Designing a nanobody against a Brix domain protein

The target was a probable Brix domain-containing ribosomal biogenesis protein from Methanobacteriales. Its binding site spanned helices, strands and loops, and the binder was a 125-residue nanobody.

Target sequence: MLLTTSRKPSQRTRSFCQKFKKALGCPYINRGKMNIQELLQKAREYNEILAIVFEKHGNPSRITFYDTRGQQTGYMTISVAIPKVLEARPTKKIKGPIKNIRLLKSLMPLKEDDGDDFWSVEPAHGKYTMIIELYHKAKPTGFKIFIKRIHLEAEK

Starting nanobody sequence: EVQLVESGGRLVRTGGSLRLSCAASGYTIEFYAMGWFRQAPGKEREVVAAISGEEGDTWYADSVKGRFTISRDNAKNTVYLQMNSLKPEDTAVYYCARLNGFGWVFTPPSDEAYWGQGTQVTVSS

In silico complex, binder last:
């Protein structure tokens, strides 16, 4: 998964993406002035799916996903908790209820596996449908993504 | 239920201007690429302009560059095509559509619900 931001990202969005790339172990590019066509071409050169973090009022608010053919596969509307310091090993391991894991695996390169470094997913109530949190050495890091909505495009 | 409704097509003189509207319901146009297509009598439907989701990156066919402007009003869930310096060869039925991709892939939707009904534009000599 190639990770990037909207153009002219806030410091908070940049900080989120820097920690997210480290936490997930995915490649990242600076958005610069690139348009969507240039981004999709970069993702194709990397042979990666593309994830773009958009912001609202300077806060990370949505992640949009594209497959290697440049087709939009879905999006998540989000809020984030970003610890000042993140000690973590890169991990794609995920633990939690199978229904939530299946939804997240449809968008991101996640794997069900054992270990002490993983993403914990839990269902939530109210305006959030689920919360994911990075764990390091079996302890919560405080790096969280609160998912309000997850939308998957119909398969082709 | 998804619906796209075009409006604003009419007869105009060569050199005239016209604005088309495409009102969407049942989904949020901000999150998707949108396109304007046209079909002249006896010709295949062609893409004339497109706008990306979110940041609104635009693309234009060479035949309309500098004359047409695609835009979006997210609050009204509406896409526009401003057409200036109209020529007789711009005469066509104009359709809006939600695109499956943007850039090198202008994949029109297979589901007819993501197409408008079309609006006629006629440019007289």
């Amino acid at each position: 998964m190639l990770l990037t931001t909207s153009r002219k990202p806030s410091q908070r969005t940049r900080s989120f993406c820097q920690k997210f790339k480290k936490a997930l172990g995915c490649p990242y590019i600076n958005r610069g002035k690139m348009n969507i066509q240039e981004l999709l071409q970069k993702a194709r050169e990397y042979n990666e799916i593309l994830a773009i973090v958009f912001e609202k009022h300077g806060n990370p608010s949505r992640i949009t996903f594209y497959d290697t053919r440049g087709q939009q596969t879905g999006y998540m509307t989000i809020s984030v908790a970003i610890p000042k310091v993140l000690e973590a090993r890169p991990t794609k391991k995920i633990k939690g209820p199978i229904k939530n894991i299946r939804l997240l695996k449809s968008l991101m390169p996640l794997k069900e596996d054992d270990g002490d470094d993983f993403w914990s997913v839990e269902p939530a109530h109210g305006k959030y449908t689920m919360i994911i949190e990075l764990y390091h050495k079996a302890k919560p890091t405080g790096f969280k993504i609160f998912i309000k909505r997850i939308h998957l495009e119909a398969e082709k | 239920e998804v619906q796209l409704v075009e409006s604003g097509g009419r007869l105009v003189r060569t050199g005239g201007s016209l604005r088309l509207s495409c009102a969407a319901s049942g989904y949020t146009i901000e999150f998707y690429a949108m396109g304007w297509f046209r079909q002249a009598p006896g010709k295949e439907r062609e893409v004339v302009a497109a706008i990306s989701g979110e940041e609104g990156d635009t693309w234009y066919a060479d035949s309309v560059k500098g004359r047409f402007t695609i835009s979006r009003d997210n609050a009204k869930n509406t896409v526009y095509l401003q057409m200036n310096s109209l020529k007789p060869e711009d005469t066509a039925v104009y359709y809006c559509a939600r695109l499956n991709g943007f850039g090198w892939v202008f994949t029109p939707p297979s589901d007819e619900a993501y197409w408008g009904q079309g609006t006629q534009v006629t440019v007289s000599s």

Numbering runs sequentially along each chain, without an antibody scheme. Of the nanobody's three binding loops, CDR1 initially lay against target R62, Q72, Y75, H151 and E153. CDR2 presented acidic side chains to target R7, R31 and R62, while CDR3 reached target I36, Q37 and L40 on a helix and G70 to Q72 on a loop. All structures were modeled, and the effects on binding are estimates that no experiment has tested. Each round made substitutions in the best design so far, called the baseline.

1. The variant with N to T at position 100 was predicted to preserve affinity. This CDR3 residue kept its backbone hydrogen bond to the backbone of target Q72, while trading packing against target K156 for a hydrogen bond to Q71. The shared main-chain bond may explain why either small polar residue served. The starting design remained the baseline.

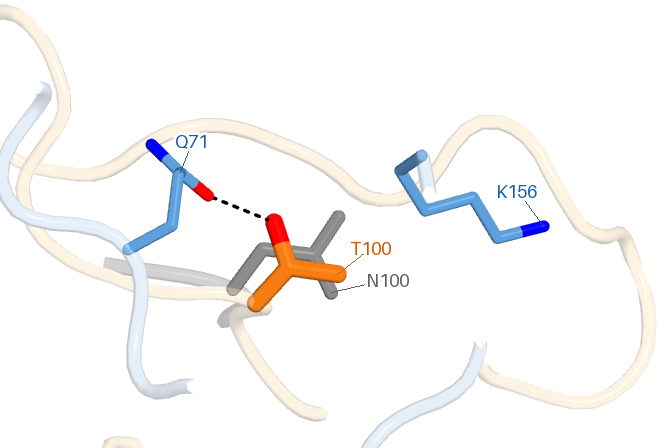
N to T at position 100 near target Q71 and K156, with the old side chain gray, the new one orange and target residues blue. Here and below, any dashes link polar atoms that lie close in one sampled model; the text follows the consensus of the predictions, so the two can differ.

2. When D to S at position 57 was introduced, predicted binding was greatly weakened. In CDR2, the aspartate had formed a salt bridge with target R7, rested against N35 and I36, and hydrogen-bonded to the I36 backbone. The variant could not be placed reliably, but losing the negative charge was a plausible cause.

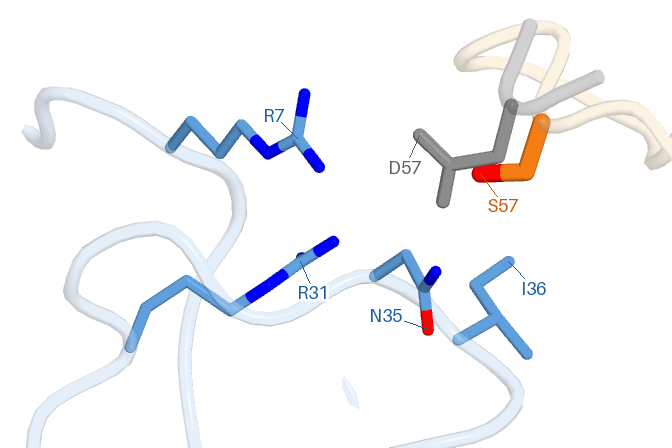
D to S at position 57, with target R7, R31, N35 and I36.

3. With Y to L at position 32, the modeled grip loosened. The CDR1 tyrosine had lain against target Q72 and E153 and hydrogen-bonded to H151 and E153. Leucine, lacking both ring and hydroxyl, found no lasting contact. Binder F31 also lost its contacts with target Q72 and Y75, and binder T107 its bond to target Q71, suggesting that tyrosine helped seat other residues.

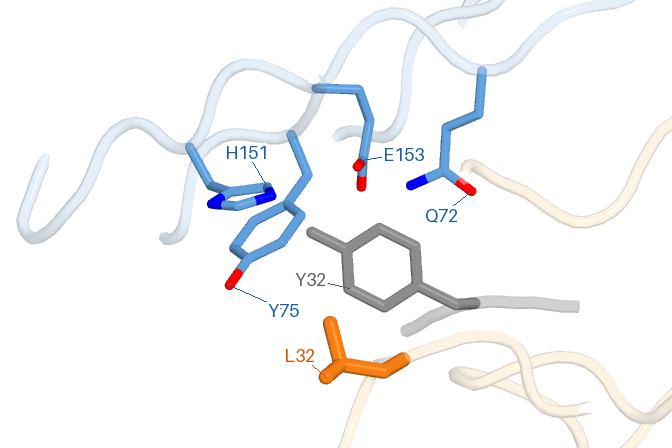
Y to L at position 32, with target Q72, Y75, H151 and E153.

4. Provided F to I at position 31 and R to Y at position 98 were both present, the binder's hold was expected to loosen sharply. Binder F31 had nestled against target R62 and Y75, and R98 in CDR3 had paired with target E153. No dependable pose emerged, so the costs of removing the ring and the charge could not be separated.

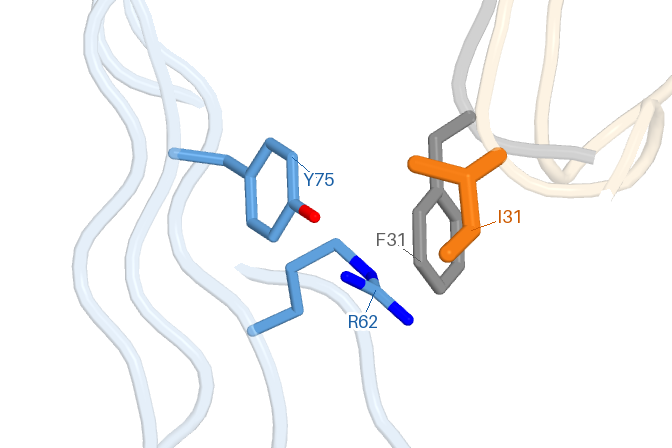
F to I at position 31, with target R62 and Y75.

5. The substitutions were F to E at position 31 and T to W at position 107. The predicted effect was a looser hold. Glutamate still touched target R62 and gained a salt bridge to R149, but gave up Y75 and Q72. In CDR3, tryptophan replaced a hydrogen bond to target Q71 with packing, while binder D57 lost touch with target N35 and I36. The new charge pair apparently could not offset these losses.

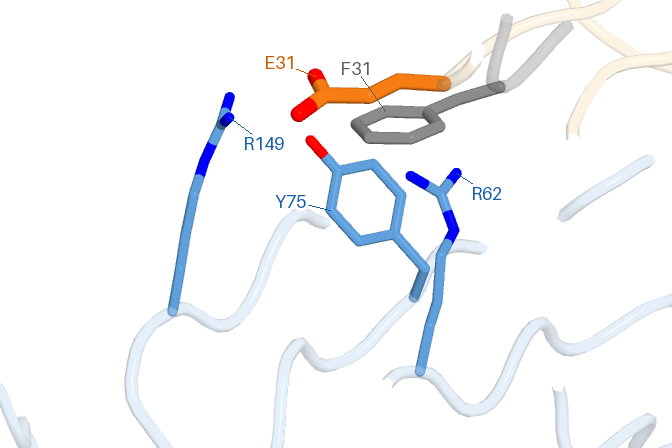
F to E at position 31, with target R62, Y75 and R149.

6. W to P at position 104 and V to L at position 105 yielded a binder predicted to grip more firmly, which became the baseline. The contacts did not explain why. The CDR3 tryptophan had leaned on target L40, R44 and G70, whereas proline only grazed R44. Leucine lost valine's faint contacts with target R69 and Q71, and binder T107 lost its hydrogen bond. Proline restricts the backbone and may have favored a useful loop shape, but neither substitution was tried alone.

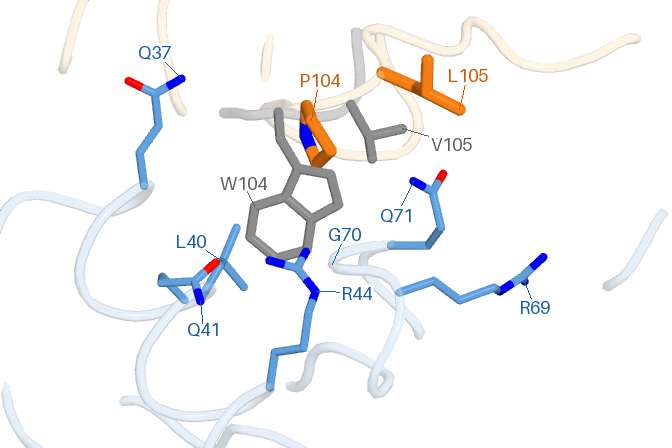
W to P at position 104 and V to L at position 105, with target Q37, L40, Q41, R44, R69, G70 and Q71.

7. The variant with W to S at position 59 and F to L at position 102 was computed to have lower affinity. Serine lost a glancing CDR2 contact with target Q37. In CDR3, phenylalanine had covered target I36 and Q37; leucine met I36 and Y66, with backbone bonds to Q37 and G70. Despite further gains, including a salt bridge from binder D111 to target K156, binder E55 lost target R7 and binder D57 its bond to target I36. Those CDR2 losses may have dominated.

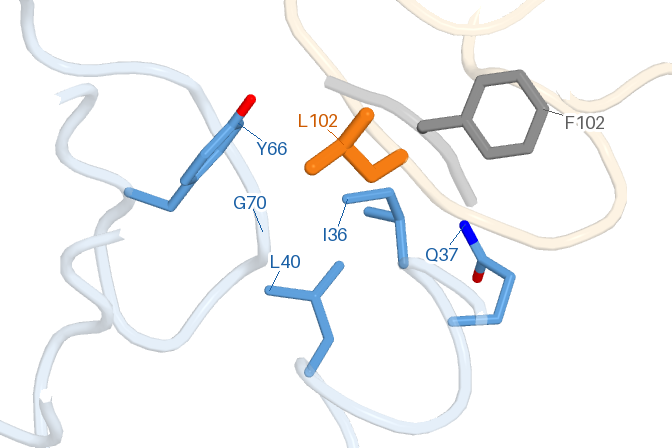
F to L at position 102, with target I36, Q37, L40, Y66 and G70.

8. When R to Y at position 98 and F to Y at position 102 were introduced, modeled binding became much weaker. Binder Y102 retained the packing against target I36 and Q37 and added a backbone bond to Q37, but binder Y98 lost the salt bridge to target E153. Binder E55 also left target R7, and binder D57 stopped packing against target I36. As in round 4, losing the arginine was suspect but not isolated.

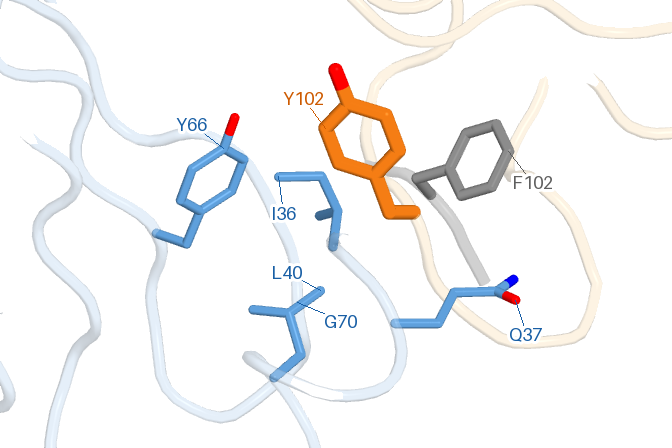
F to Y at position 102, with target I36, Q37, L40, Y66 and G70.

9. With S to T at position 110, the predicted grip loosened. The CDR3 serine had only brushed target K156, and threonine made no persistent contact. So small a difference did not explain the result, although threonine's branching might have altered the loop's shape.

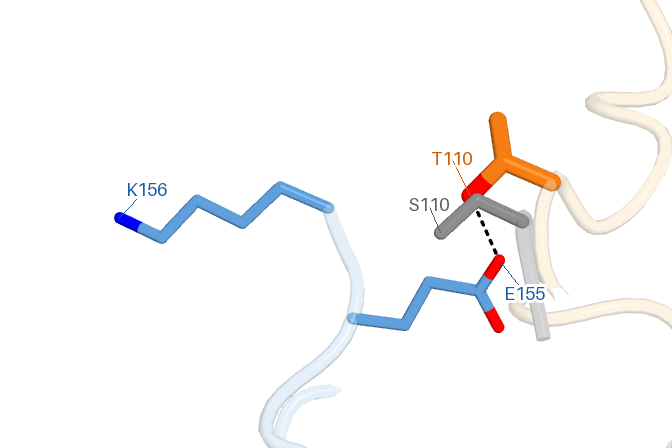
S to T at position 110, with target E155 and K156.

10. Provided G to K at position 101 and F to W at position 102 were both present, the hold was expected to loosen. Glycine had skimmed target G70, Q71 and Q72, whereas lysine pressed against R69 and G70. Tryptophan kept target I36 and Q37 and reached L40. Both CDR3 positions gained packing, so contacts alone did not account for the decline.

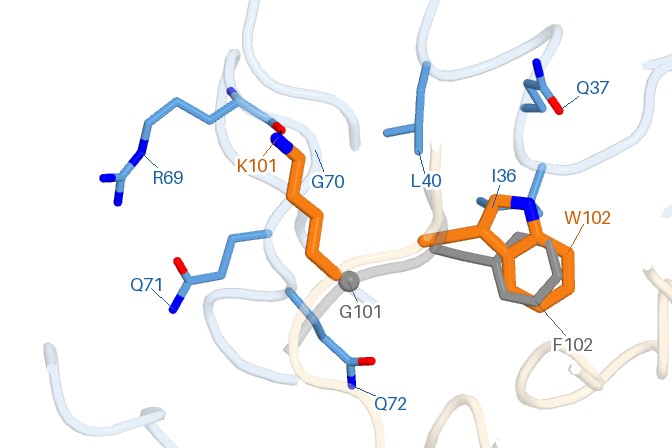
G to K at position 101 and F to W at position 102, with target I36, Q37, L40 and R69 to Q72.

11. The substitutions were Y to L at position 32 and D to Y at position 57. The computed effect was a far looser hold, without a trustworthy pose. The pair removed the hydroxyl facing target H151 and E153 and the charge facing target R7. This agreed with rounds 2 and 3, though each substitution's share was unknown.

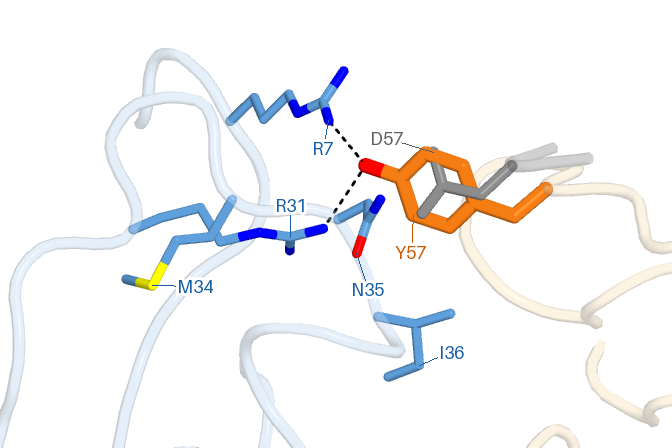
D to Y at position 57, with target R7, R31, M34, N35 and I36.

12. P to L at position 104 and S to I at position 110 yielded a binder predicted to grip less firmly. Leucine made fuller contact with target R44 than proline had, while isoleucine lost the light touch on target K156. Either a freer backbone at 104 or branching at 110, echoing round 9, could have been responsible.

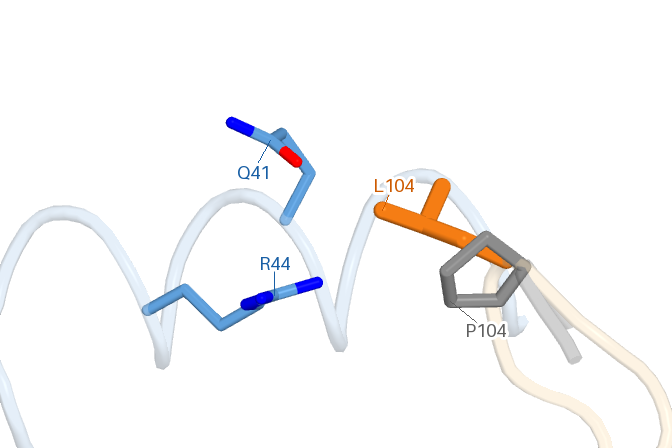
P to L at position 104, with target Q41 and R44.

13. The variant with G to Y at position 101 was predicted to lose affinity. Where glycine had sat lightly beside target G70 to Q72, tyrosine reached I36, Q37, L40 and Y66, and the nanobody shifted. Binder P104 gained a backbone bond to target Q37, but binder E55 lost target S6 and its salt bridge to R7, and binder D57 lost target N35. Making room for the ring seemingly disturbed CDR2.

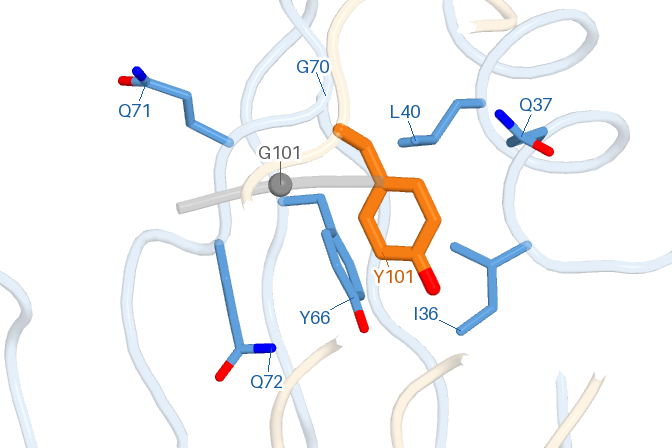
G to Y at position 101, with target I36, Q37, L40, Y66 and G70 to Q72.

14. When F to M at position 31 was introduced, computed binding weakened. Methionine still lay against target R62 and Y75, but the backbone hydrogen bond to target Q72 disappeared. A flat, rigid ring may have positioned CDR1 better than a flexible chain could.

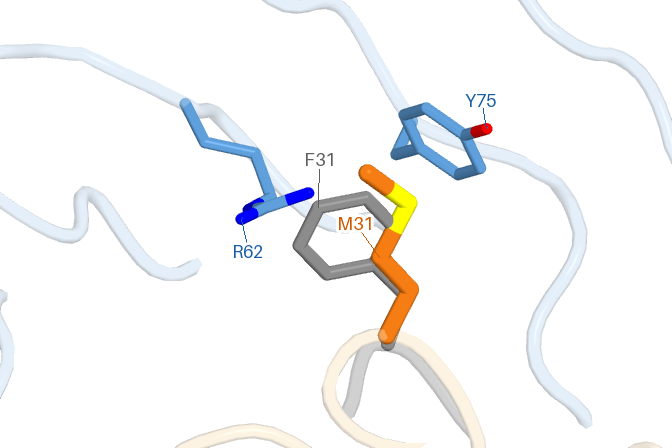
F to M at position 31, with target R62 and Y75.

15. With F to W at position 102, the modeled grip tightened, and this variant became the baseline. The larger ring kept target I36 and Q37 and extended to L40, while its backbone bonded to that of target G70. Tryptophan probably covered this largely hydrophobic helical patch more fully. The comparison also pointed to lysine at 101 as the liability in round 10, where that backbone bond was absent.

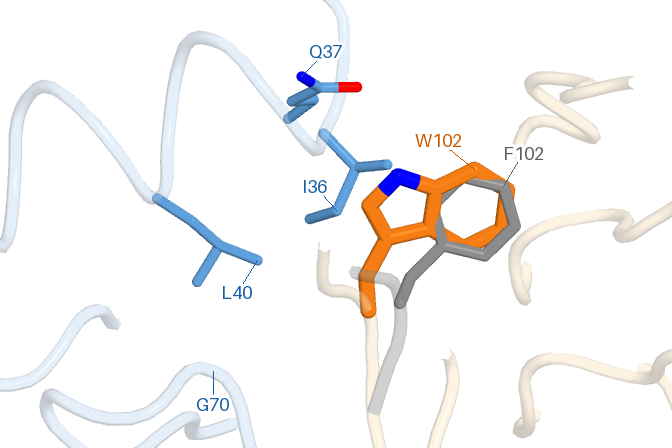
F to W at position 102, with target I36, Q37, L40 and G70.

16. Provided E to V at position 54 was present, the hold was expected to loosen drastically. The CDR2 glutamate had rested against target F54 and R62 and formed a salt bridge with R62. The variant's placement was uncertain, but short, uncharged valine presumably could not replace that reach and charge.

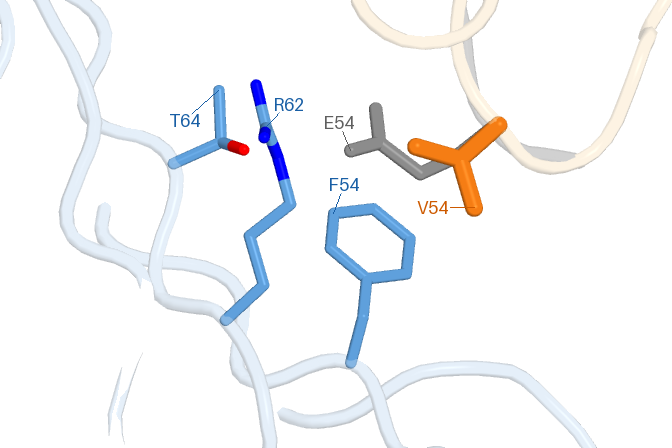
E to V at position 54, with target F54, R62 and T64.

17. The substitutions were S to V at position 52 and N to Y at position 100. The predicted effect was a much looser hold. The CDR2 serine had just reached target I36, and the asparagine had shared a backbone bond with target Q72. Added bulk might have crowded either spot, but with no reliable pose the cause stayed unresolved.

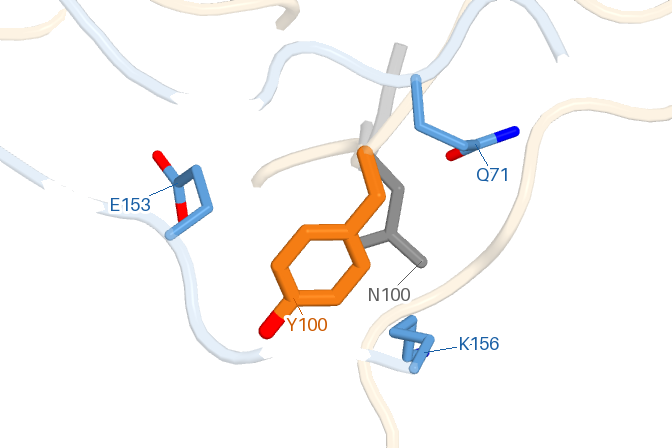
N to Y at position 100, with target Q71, E153 and K156.

The best design came from round 15 and carried W to P at position 104, V to L at position 105 and F to W at position 102. It was predicted to bind far better than the start, and its interface was modeled with confidence.

Final nanobody sequence: EVQLVESGGRLVRTGGSLRLSCAASGYTIEFYAMGWFRQAPGKEREVVAAISGEEGDTWYADSVKGRFTISRDNAKNTVYLQMNSLKPEDTAVYYCARLNGWGPLFTPPSDEAYWGQGTQVTVSS

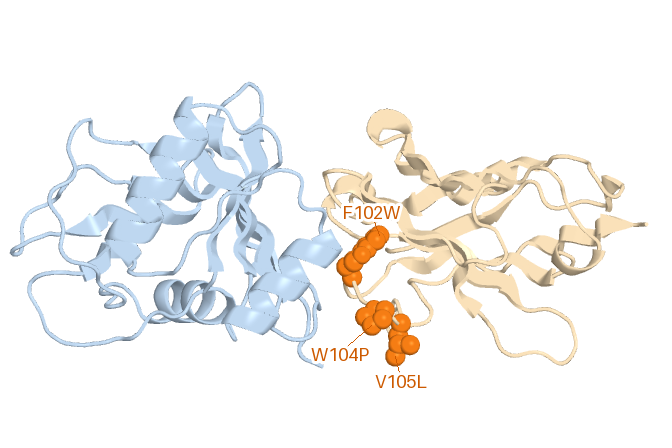
The whole final complex, with the target pale blue, the binder pale orange and the side chains that differ from the start as orange spheres.

The predictions favored a binder with acidic E54, E55 and D57 facing the target's arginines, and aromatic F31 and Y32 in CDR1, the tyrosine supplying hydrogen bonds as well as packing. In CDR3, they favored a large aromatic W102 on the target's helix, a small polar residue at 100 with its backbone bonded to target Q72, and P104 together with L105. Positively charged binder R98 opposite target E153 also seemed worth keeping, although it was only replaced alongside other residues, and the case for binder E55 rested on contacts alone.

The predictions disfavored removing the charges at binder positions 54 and 57, giving up the rings at 31 and 32, putting bulk in place of G101, or introducing branching at 110. They also disfavored variants that gained new contacts while losing established ones in CDR2.